The target is the homeodomain phBC6A51-type domain-containing protein from unclassified Acidobacteriota.

Target sequence: MSLPKNDRNFRPESGNRFPTVPFATAVAAALHREYDHTGDGVARVVALTGANERTVRNWFEAKNGPGGDYLIALCRHSDEVLEIILTLAGRATLAKVASLEQVRRRLTEVRTLLVGLDLD

Starting minibinder sequence: SPLEAAVEAVRADLRHLAEQYPDPEELSEVFAEARGRLSPADQQLFDVMVADVLAGGSPVPELVEKLKAAQREIQREEQ

Backbone model:
């Protein structure tokens, strides 16, 4: 009944261990983590899902979540989306593995780029 | 630049892990697990990235220079 100070008057996403988020919000966050640094994320998601541009923009804006077939396509192409789905499904160990594999892949890419520069 | 974008992608991944594992002991264990999946050379770059995240983050060009320095040392050791 009575709440600890951080349960009711606390910010809705404590930035740490928020236990649940709406599906549309979670997928949008994953899409932003996956695609924002590329500069053409909407176009890339249109291409890989076949969804129209307005639908994809609504996913990035968390106005709607993707339907099942679109979600499967996103998971096929994005470890960020897969990680979020596994987290929402309560499969935390699998979600962690997906995140660690992504770190490994992206760090190898960084090293590959650095090797290409060290010729000077 | 492609290198800066790639570095920022890794930093974002590590920050996301820190948000998911806010307990310092759990985060340390997750970072150790991540490190264990890497080649020895990648482990050295990983350590630079983790130190940056735990210190609050440097401007990306400064972080890239630290990574270049680490890579030069890796290549020196390989010769």
């Amino acid at each position: 009944m009575s709440l600890p100070k951080n349960d009711r008057n606390f910010r809705p996403e404590s930035g740490n261990r928020f236990p649940t988020v709406p599906f549309a919000t979670a997928v949008a966050a994953a899409l932003h983590r996956e695609y924002d640094h590329t500069g053409d994320g909407v176009a890339r998601v249109v291409a890989l899902t076949g969804a129209n541009e307005r639908t994809v923009r609504n996913w990035f804006e968390a106005k709607n979540g993707p339907g099942g077939d679109y979600l499967i396509a996103l998971c096929r192409h994005s470890d960020e989306v897969l990680e979020i789905i596994l987290t929402l499904a309560g499969r935390a160990t699998l979600a962690k593995v997906a995140s660690l594999e992504q770190v490994r892949r992206r760090l190898t890419e960084v090293r590959t780029l650095l090797v290409g520069l060290d010729l000077d | 630049s492609p290198l800066e974008a790639a570095v920022e992608a890794v930093r974002a991944d590590l920050r996301h892990l820190a948000e998911q594992y806010p307990d310092p002991e759990e985060l340390s264990e997750v970072f150790a697990e991540a490190r264990g999946r890497l080649s020895p050379a990648d482990q050295q770059l990983f350590d630079v990235m983790v130190a940056d995240v735990l210190a609050g983050g440097s401007p990306v060009p400064e972080l890239v220079e630290k990574l270049k320095a680490a890579q030069r040392e890796i290549q020196r050791e390989e010769q």

All structures and outcomes here are computed predictions, and none has been checked in the lab.

## Round 1: E19H

Binder E19, on helix 1, had no consistent contact with the target. Engineered into the starting design, E19H preserved predicted binding. Histidine found no steady partner either, which probably explains why losing the negative charge mattered so little. The starting design stayed as the parent, the best design so far.

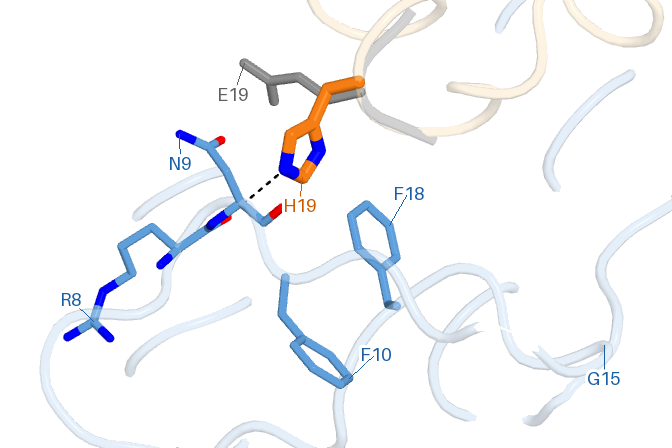
E19H near target R8, N9 and F10, with the old side chain gray, the new one orange and target residues blue. The close-ups each come from a single predicted structure, whose polar contacts are dashed; a bond that most other predictions lack is treated as absent in the text.

## Round 2: Q71I

Binder Q71, on helix 4, rested against target L114. With Q71I, the binder was predicted to perform like the parent. Isoleucine reached target R111 and L119 as well as L114, while binder A41 lost its contact with R111. The gains and the loss may have cancelled, and the replacement was not kept.

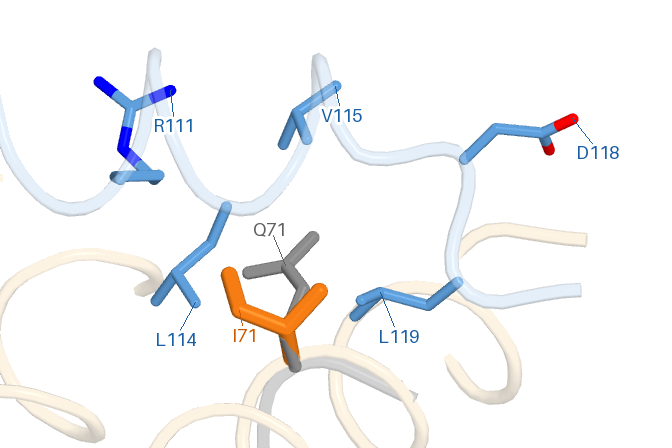
Q71I with target R111, L114, V115 and L119.

## Round 3: L38I

Binder L38, in the loop between helices 2 and 3, lay against target R104 and L107. After L38I, modelled affinity was level with the parent's. Isoleucine held both contacts, and binder D42 picked up one with target L107. Either branching pattern seemed to cover this patch adequately, and leucine stayed.

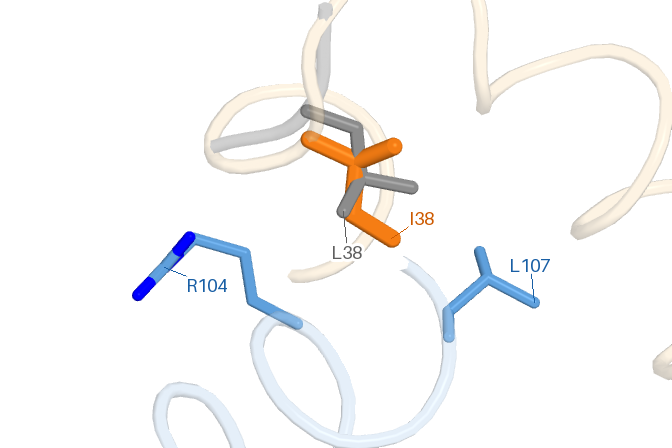
L38I with target R104 and L107.

## Round 4: V53F

Binder V53, on helix 3, had no regular partner on the target. Upon V53F, the complex was predicted to form more readily, and this design became the parent.

Phenylalanine made no steady target contact either, and binder L14 lost its contact with target V103, so the contacts don't explain the gain. The larger ring might have altered how the binder's own helices fit together, but that is a guess.

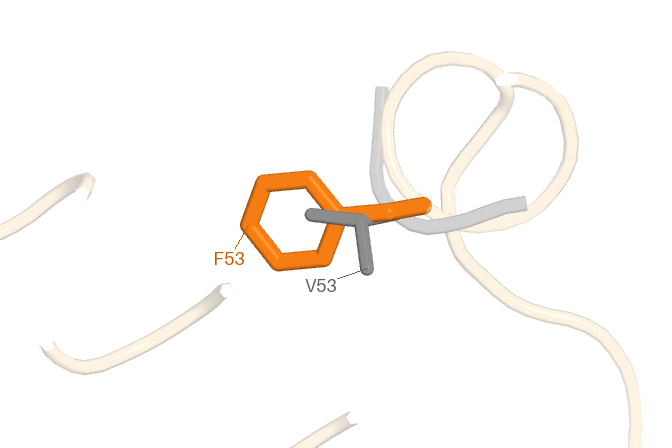
V53F, with no target residue close enough to be drawn.

## Round 5: D13S

Binder D13, on helix 1, formed a salt bridge with target R106, hydrogen-bonded to Q102 and leaned on V103 and R106. It also sat close to the like-charged target E80. Replacing it with serine helped predicted binding a great deal, and D13S joined V53F in the parent.

Serine traded those contacts for a hydrogen bond to target R106. The backbone of binder A9 also gained a hydrogen bond to R106, and binder A6 settled against target V110. A small, neutral side chain probably relieved repulsion from E80 and let helix 1 seat better. A salt bridge can cost more than it returns when another acid sits beside it.

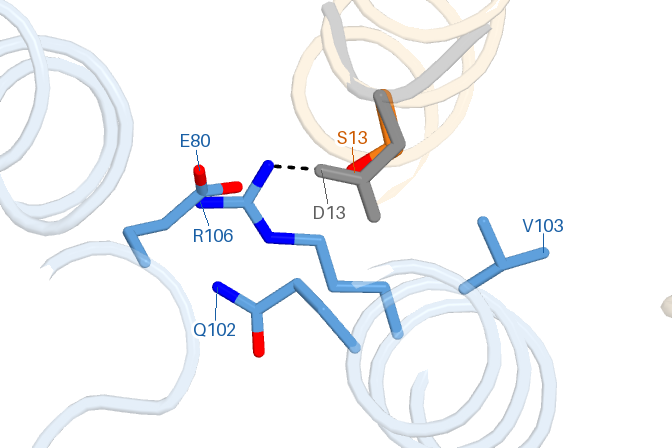
D13S with target E80, Q102, V103 and R106.

## Round 6: V30W

Binder V30, on helix 2, only grazed target K96 and L100. Built into the parent, V30W loosened predicted binding and was dropped.

Tryptophan made fuller contact with both residues, while binder P2 met target L113 and binder E33 met target L100. However, the salt bridge from binder R37 to target E101 disappeared. The bulky ring may have shifted helix 2, costing more than the added packing was worth.

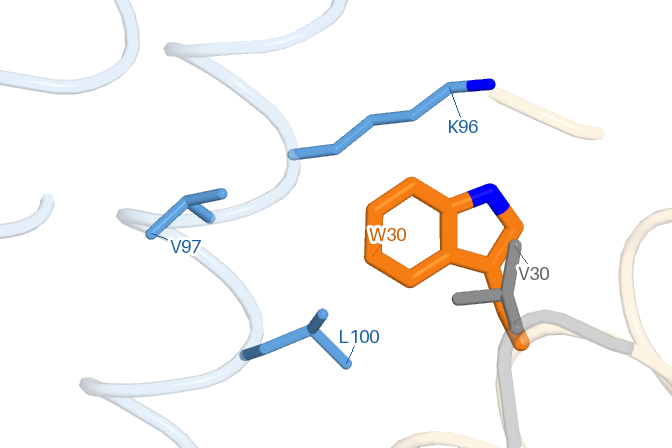
V30W with target K96, V97 and L100.

## Round 7: A9L

Binder A9, on helix 1, sat against target H37 and R106, with its backbone hydrogen-bonded to R106. The A9L binder underperformed the parent in the predictions, so alanine stayed.

Leucine retained all those interactions, and binder S13 even gained a hydrogen bond to target Q102. The contacts give no clear cause, though the space beside H37 and R106 may suit only a small side chain.

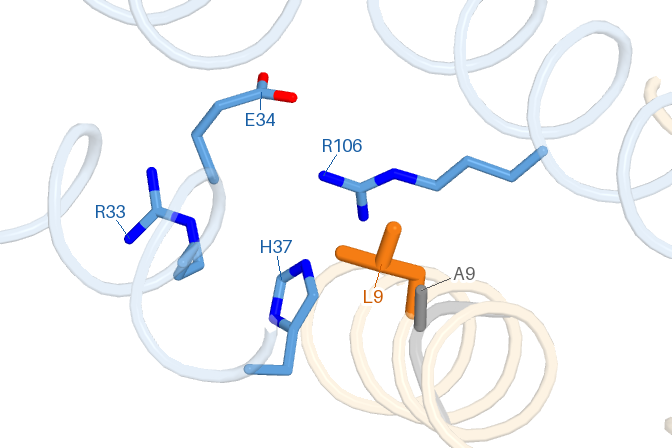
A9L with target R33, E34, H37 and R106.

## Round 8: L3I

Binder L3, near the start of helix 1, touched target L114. After L3I, expected affinity was about the same, and the parent was retained. Isoleucine spread across target V110, L113 and L114, but binder Q20 lost its hydrogen bond to target E83. This hydrophobic patch appeared to accept either isomer.

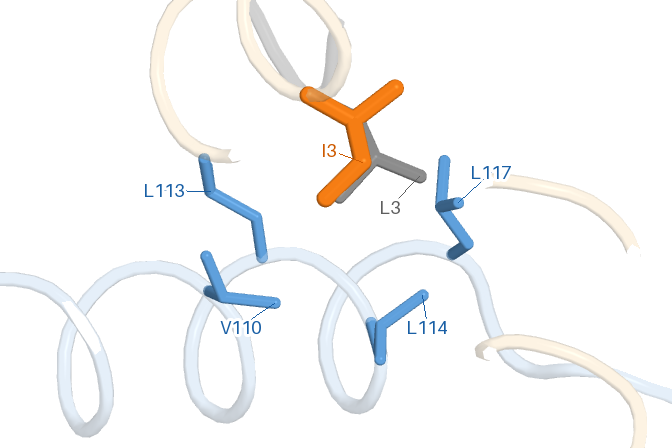
L3I with target V110, L113, L114 and L117.

## Round 9: S13R

Binder S13 hydrogen-bonded to target R106. Upon S13R, the modelled complex formed far less readily, and serine was kept.

Arginine made salt bridges with target E80 and E83, hydrogen-bonded to S99, including its backbone, and pressed against E80, S99, Q102 and R106. But it also brought a positive charge near target R33, and the backbone hydrogen bond from binder A9 to target R106 was lost. Both aspartate and arginine met a like charge here and lacked that bond, which suggests this mixed-charge site prefers something small and neutral.

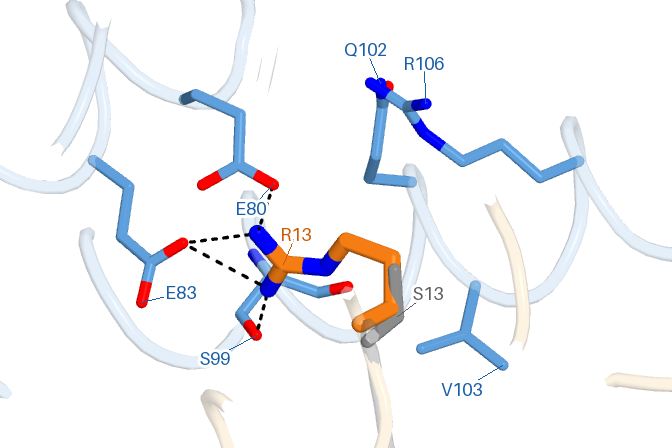
S13R with target E80, E83, S99, Q102 and R106.

## Round 10: L38Y

Binder L38 still lay against target R104 and L107. Swapping it for tyrosine didn't appreciably change predicted binding, so the parent stood.

Tyrosine kept both contacts, added target V103 and hydrogen-bonded to the backbone of target L100. Binder E33 and A34 also met L100, and binder Q20 hydrogen-bonded to target S99. Losing the salt bridge between binder R37 and target E101 may have offset all this. Leucine, isoleucine and tyrosine each seemed to supply enough nonpolar surface.

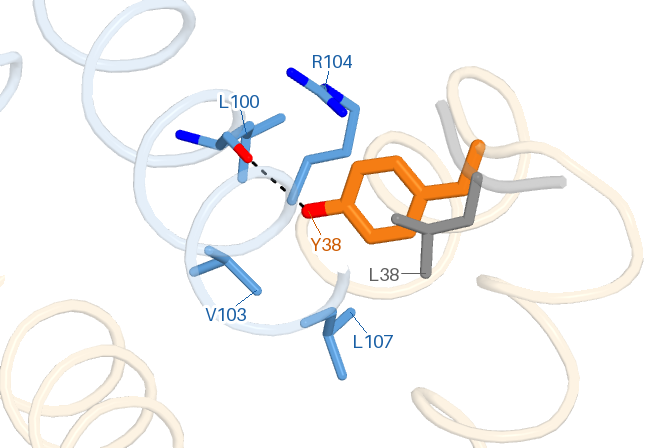
L38Y with target L100, V103, R104 and L107.

## Round 11: P2F

Binder P2, at the tip of helix 1, just brushed target L113. Introduced into the parent, P2F maintained predicted binding and was not carried forward. The ring also only brushed L113, and binder A6 lost its contact with target V110. The position was probably too peripheral for a large hydrophobic group to become buried.

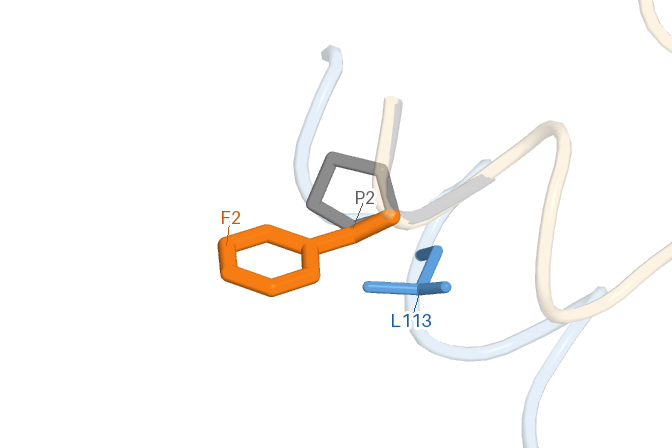
P2F with target L113.

## Round 12: V30E

Binder V30 made only glancing contact with target K96 and L100. With V30E, the binder was predicted to fall far short of the parent, and valine stayed.

Glutamate formed a salt bridge with target K96, and binder E33 gained contact with target L100, but binder Y21 came away from K96. An acid beside the nonpolar L100 may have been costly to strip of water, with little return if binder E33 already paired with K96. Like tryptophan, it added a contact while disturbing an existing one.

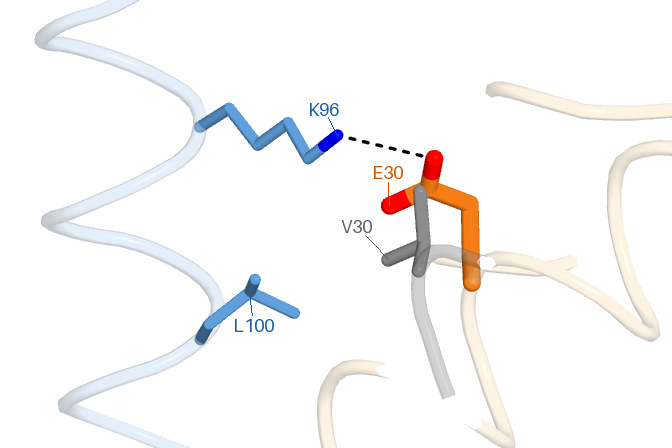
V30E with target K96 and L100.

## Round 13: Q20L

Binder Q20, on helix 1, hydrogen-bonded to target E83. After Q20L, computed affinity roughly matched that of the parent, which was kept. Leucine's side chain could not make the bond and only skimmed target E83 and S99. The bond was probably worth little, as is common where water can take a partner's place.

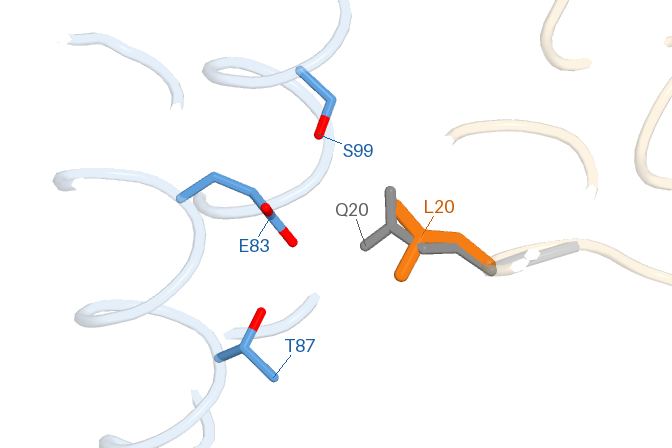
Q20L with target E83, T87 and S99.

## Round 14: F46Y

Binder F46, on helix 3, nestled against target V103 and L107. Upon F46Y, the complex was predicted to form about as readily. Tyrosine held the same contacts, and binder D42 gained one with target L107. The ring apparently did the work, with the hydroxyl merely tolerated, and phenylalanine remained.

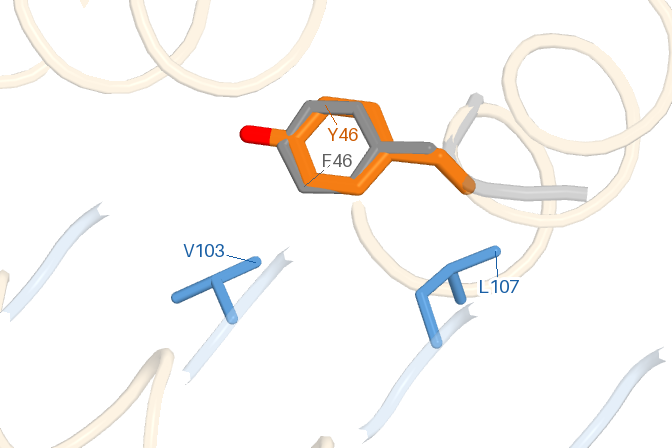
F46Y with target V103 and L107.

## Round 15: A9D

Binder A9 touched target H37 and R106 and hydrogen-bonded to R106 through its backbone. Putting aspartate there hurt predicted binding badly, and the replacement was discarded.

Aspartate kept those interactions and added a hydrogen bond to H37, so the contacts alone don't account for the loss. It formed no salt bridge with R106. Taken with A9L, this suggests a snug site where extra bulk is unwelcome and a partly buried charge even more so. Aspartate is also a much poorer helix former than alanine.

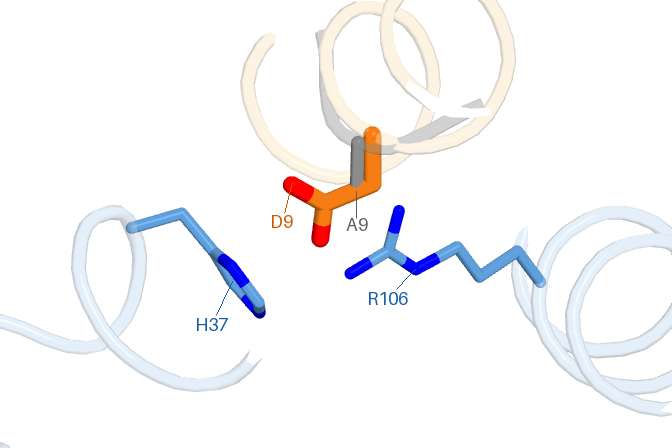
A9D with target H37 and R106.

## Round 16: E8F

Binder E8, on helix 1, had only marginal contact with target H37. Placed in the parent, E8F weakened predicted binding and was not adopted. Phenylalanine's contact with H37 was just as marginal, leaving no obvious explanation at the interface. It may have left a greasy ring exposed while removing a charge useful to the binder itself.

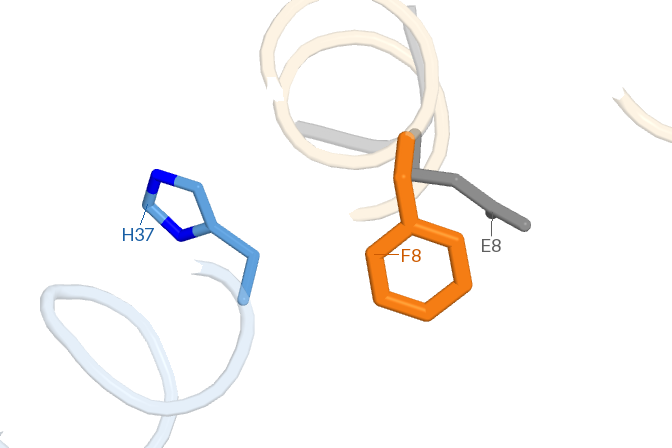
E8F with target H37.

## The final design and what the target wants

The best design was V53F+D13S, predicted to bind far better than the start, with a confidently modelled interface.

Final sequence: SPLEAAVEAVRASLRHLAEQYPDPEELSEVFAEARGRLSPADQQLFDVMVADFLAGGSPVPELVEKLKAAQREIQREEQ

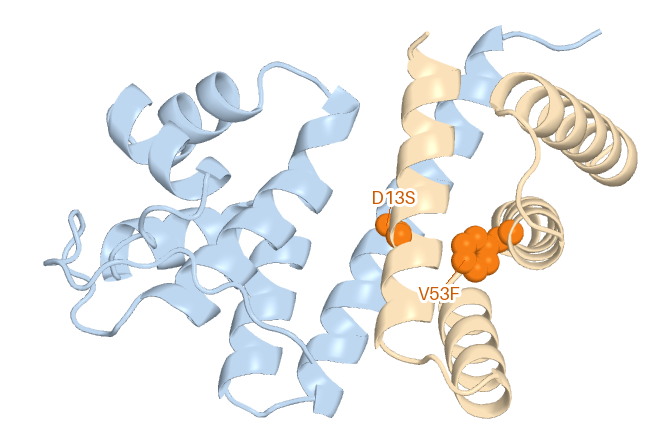
The whole final complex, with the target pale blue, the binder pale orange and the side chains from V53F+D13S as orange spheres.

The predictions favor a binder that covers the nonpolar stripe formed by target L100, V103, L107, V110 and L114. Binder L3, A6, V7, V10, L17, L38, L45 and F46 did that job, while K68, Q71 and R72 on helix 4 reached target L119. Hydrophobic or aromatic alternatives at binder positions 3, 38, 46 and 71 were tolerated without gain.

Around that stripe, binder E33, R37 and E78 formed salt bridges with target K96, E101 and R111, respectively. Binder H16 hydrogen-bonded to target E83, and binder D42 to target T108. These binder residues were never replaced, so their individual worth is unknown.

The clearest predicted preferences lay beside target R106: alanine at binder position 9 and a small, neutral hydrogen-bonding residue, serine, at 13. The models also favor a compact, nonpolar valine at 30, glutamate over phenylalanine at 8, and phenylalanine at 53 despite its lack of steady target contact. They argue against the charged residues tried at 9, 13 and 30, and against added bulk at those positions, even when it brings a new salt bridge or more packing.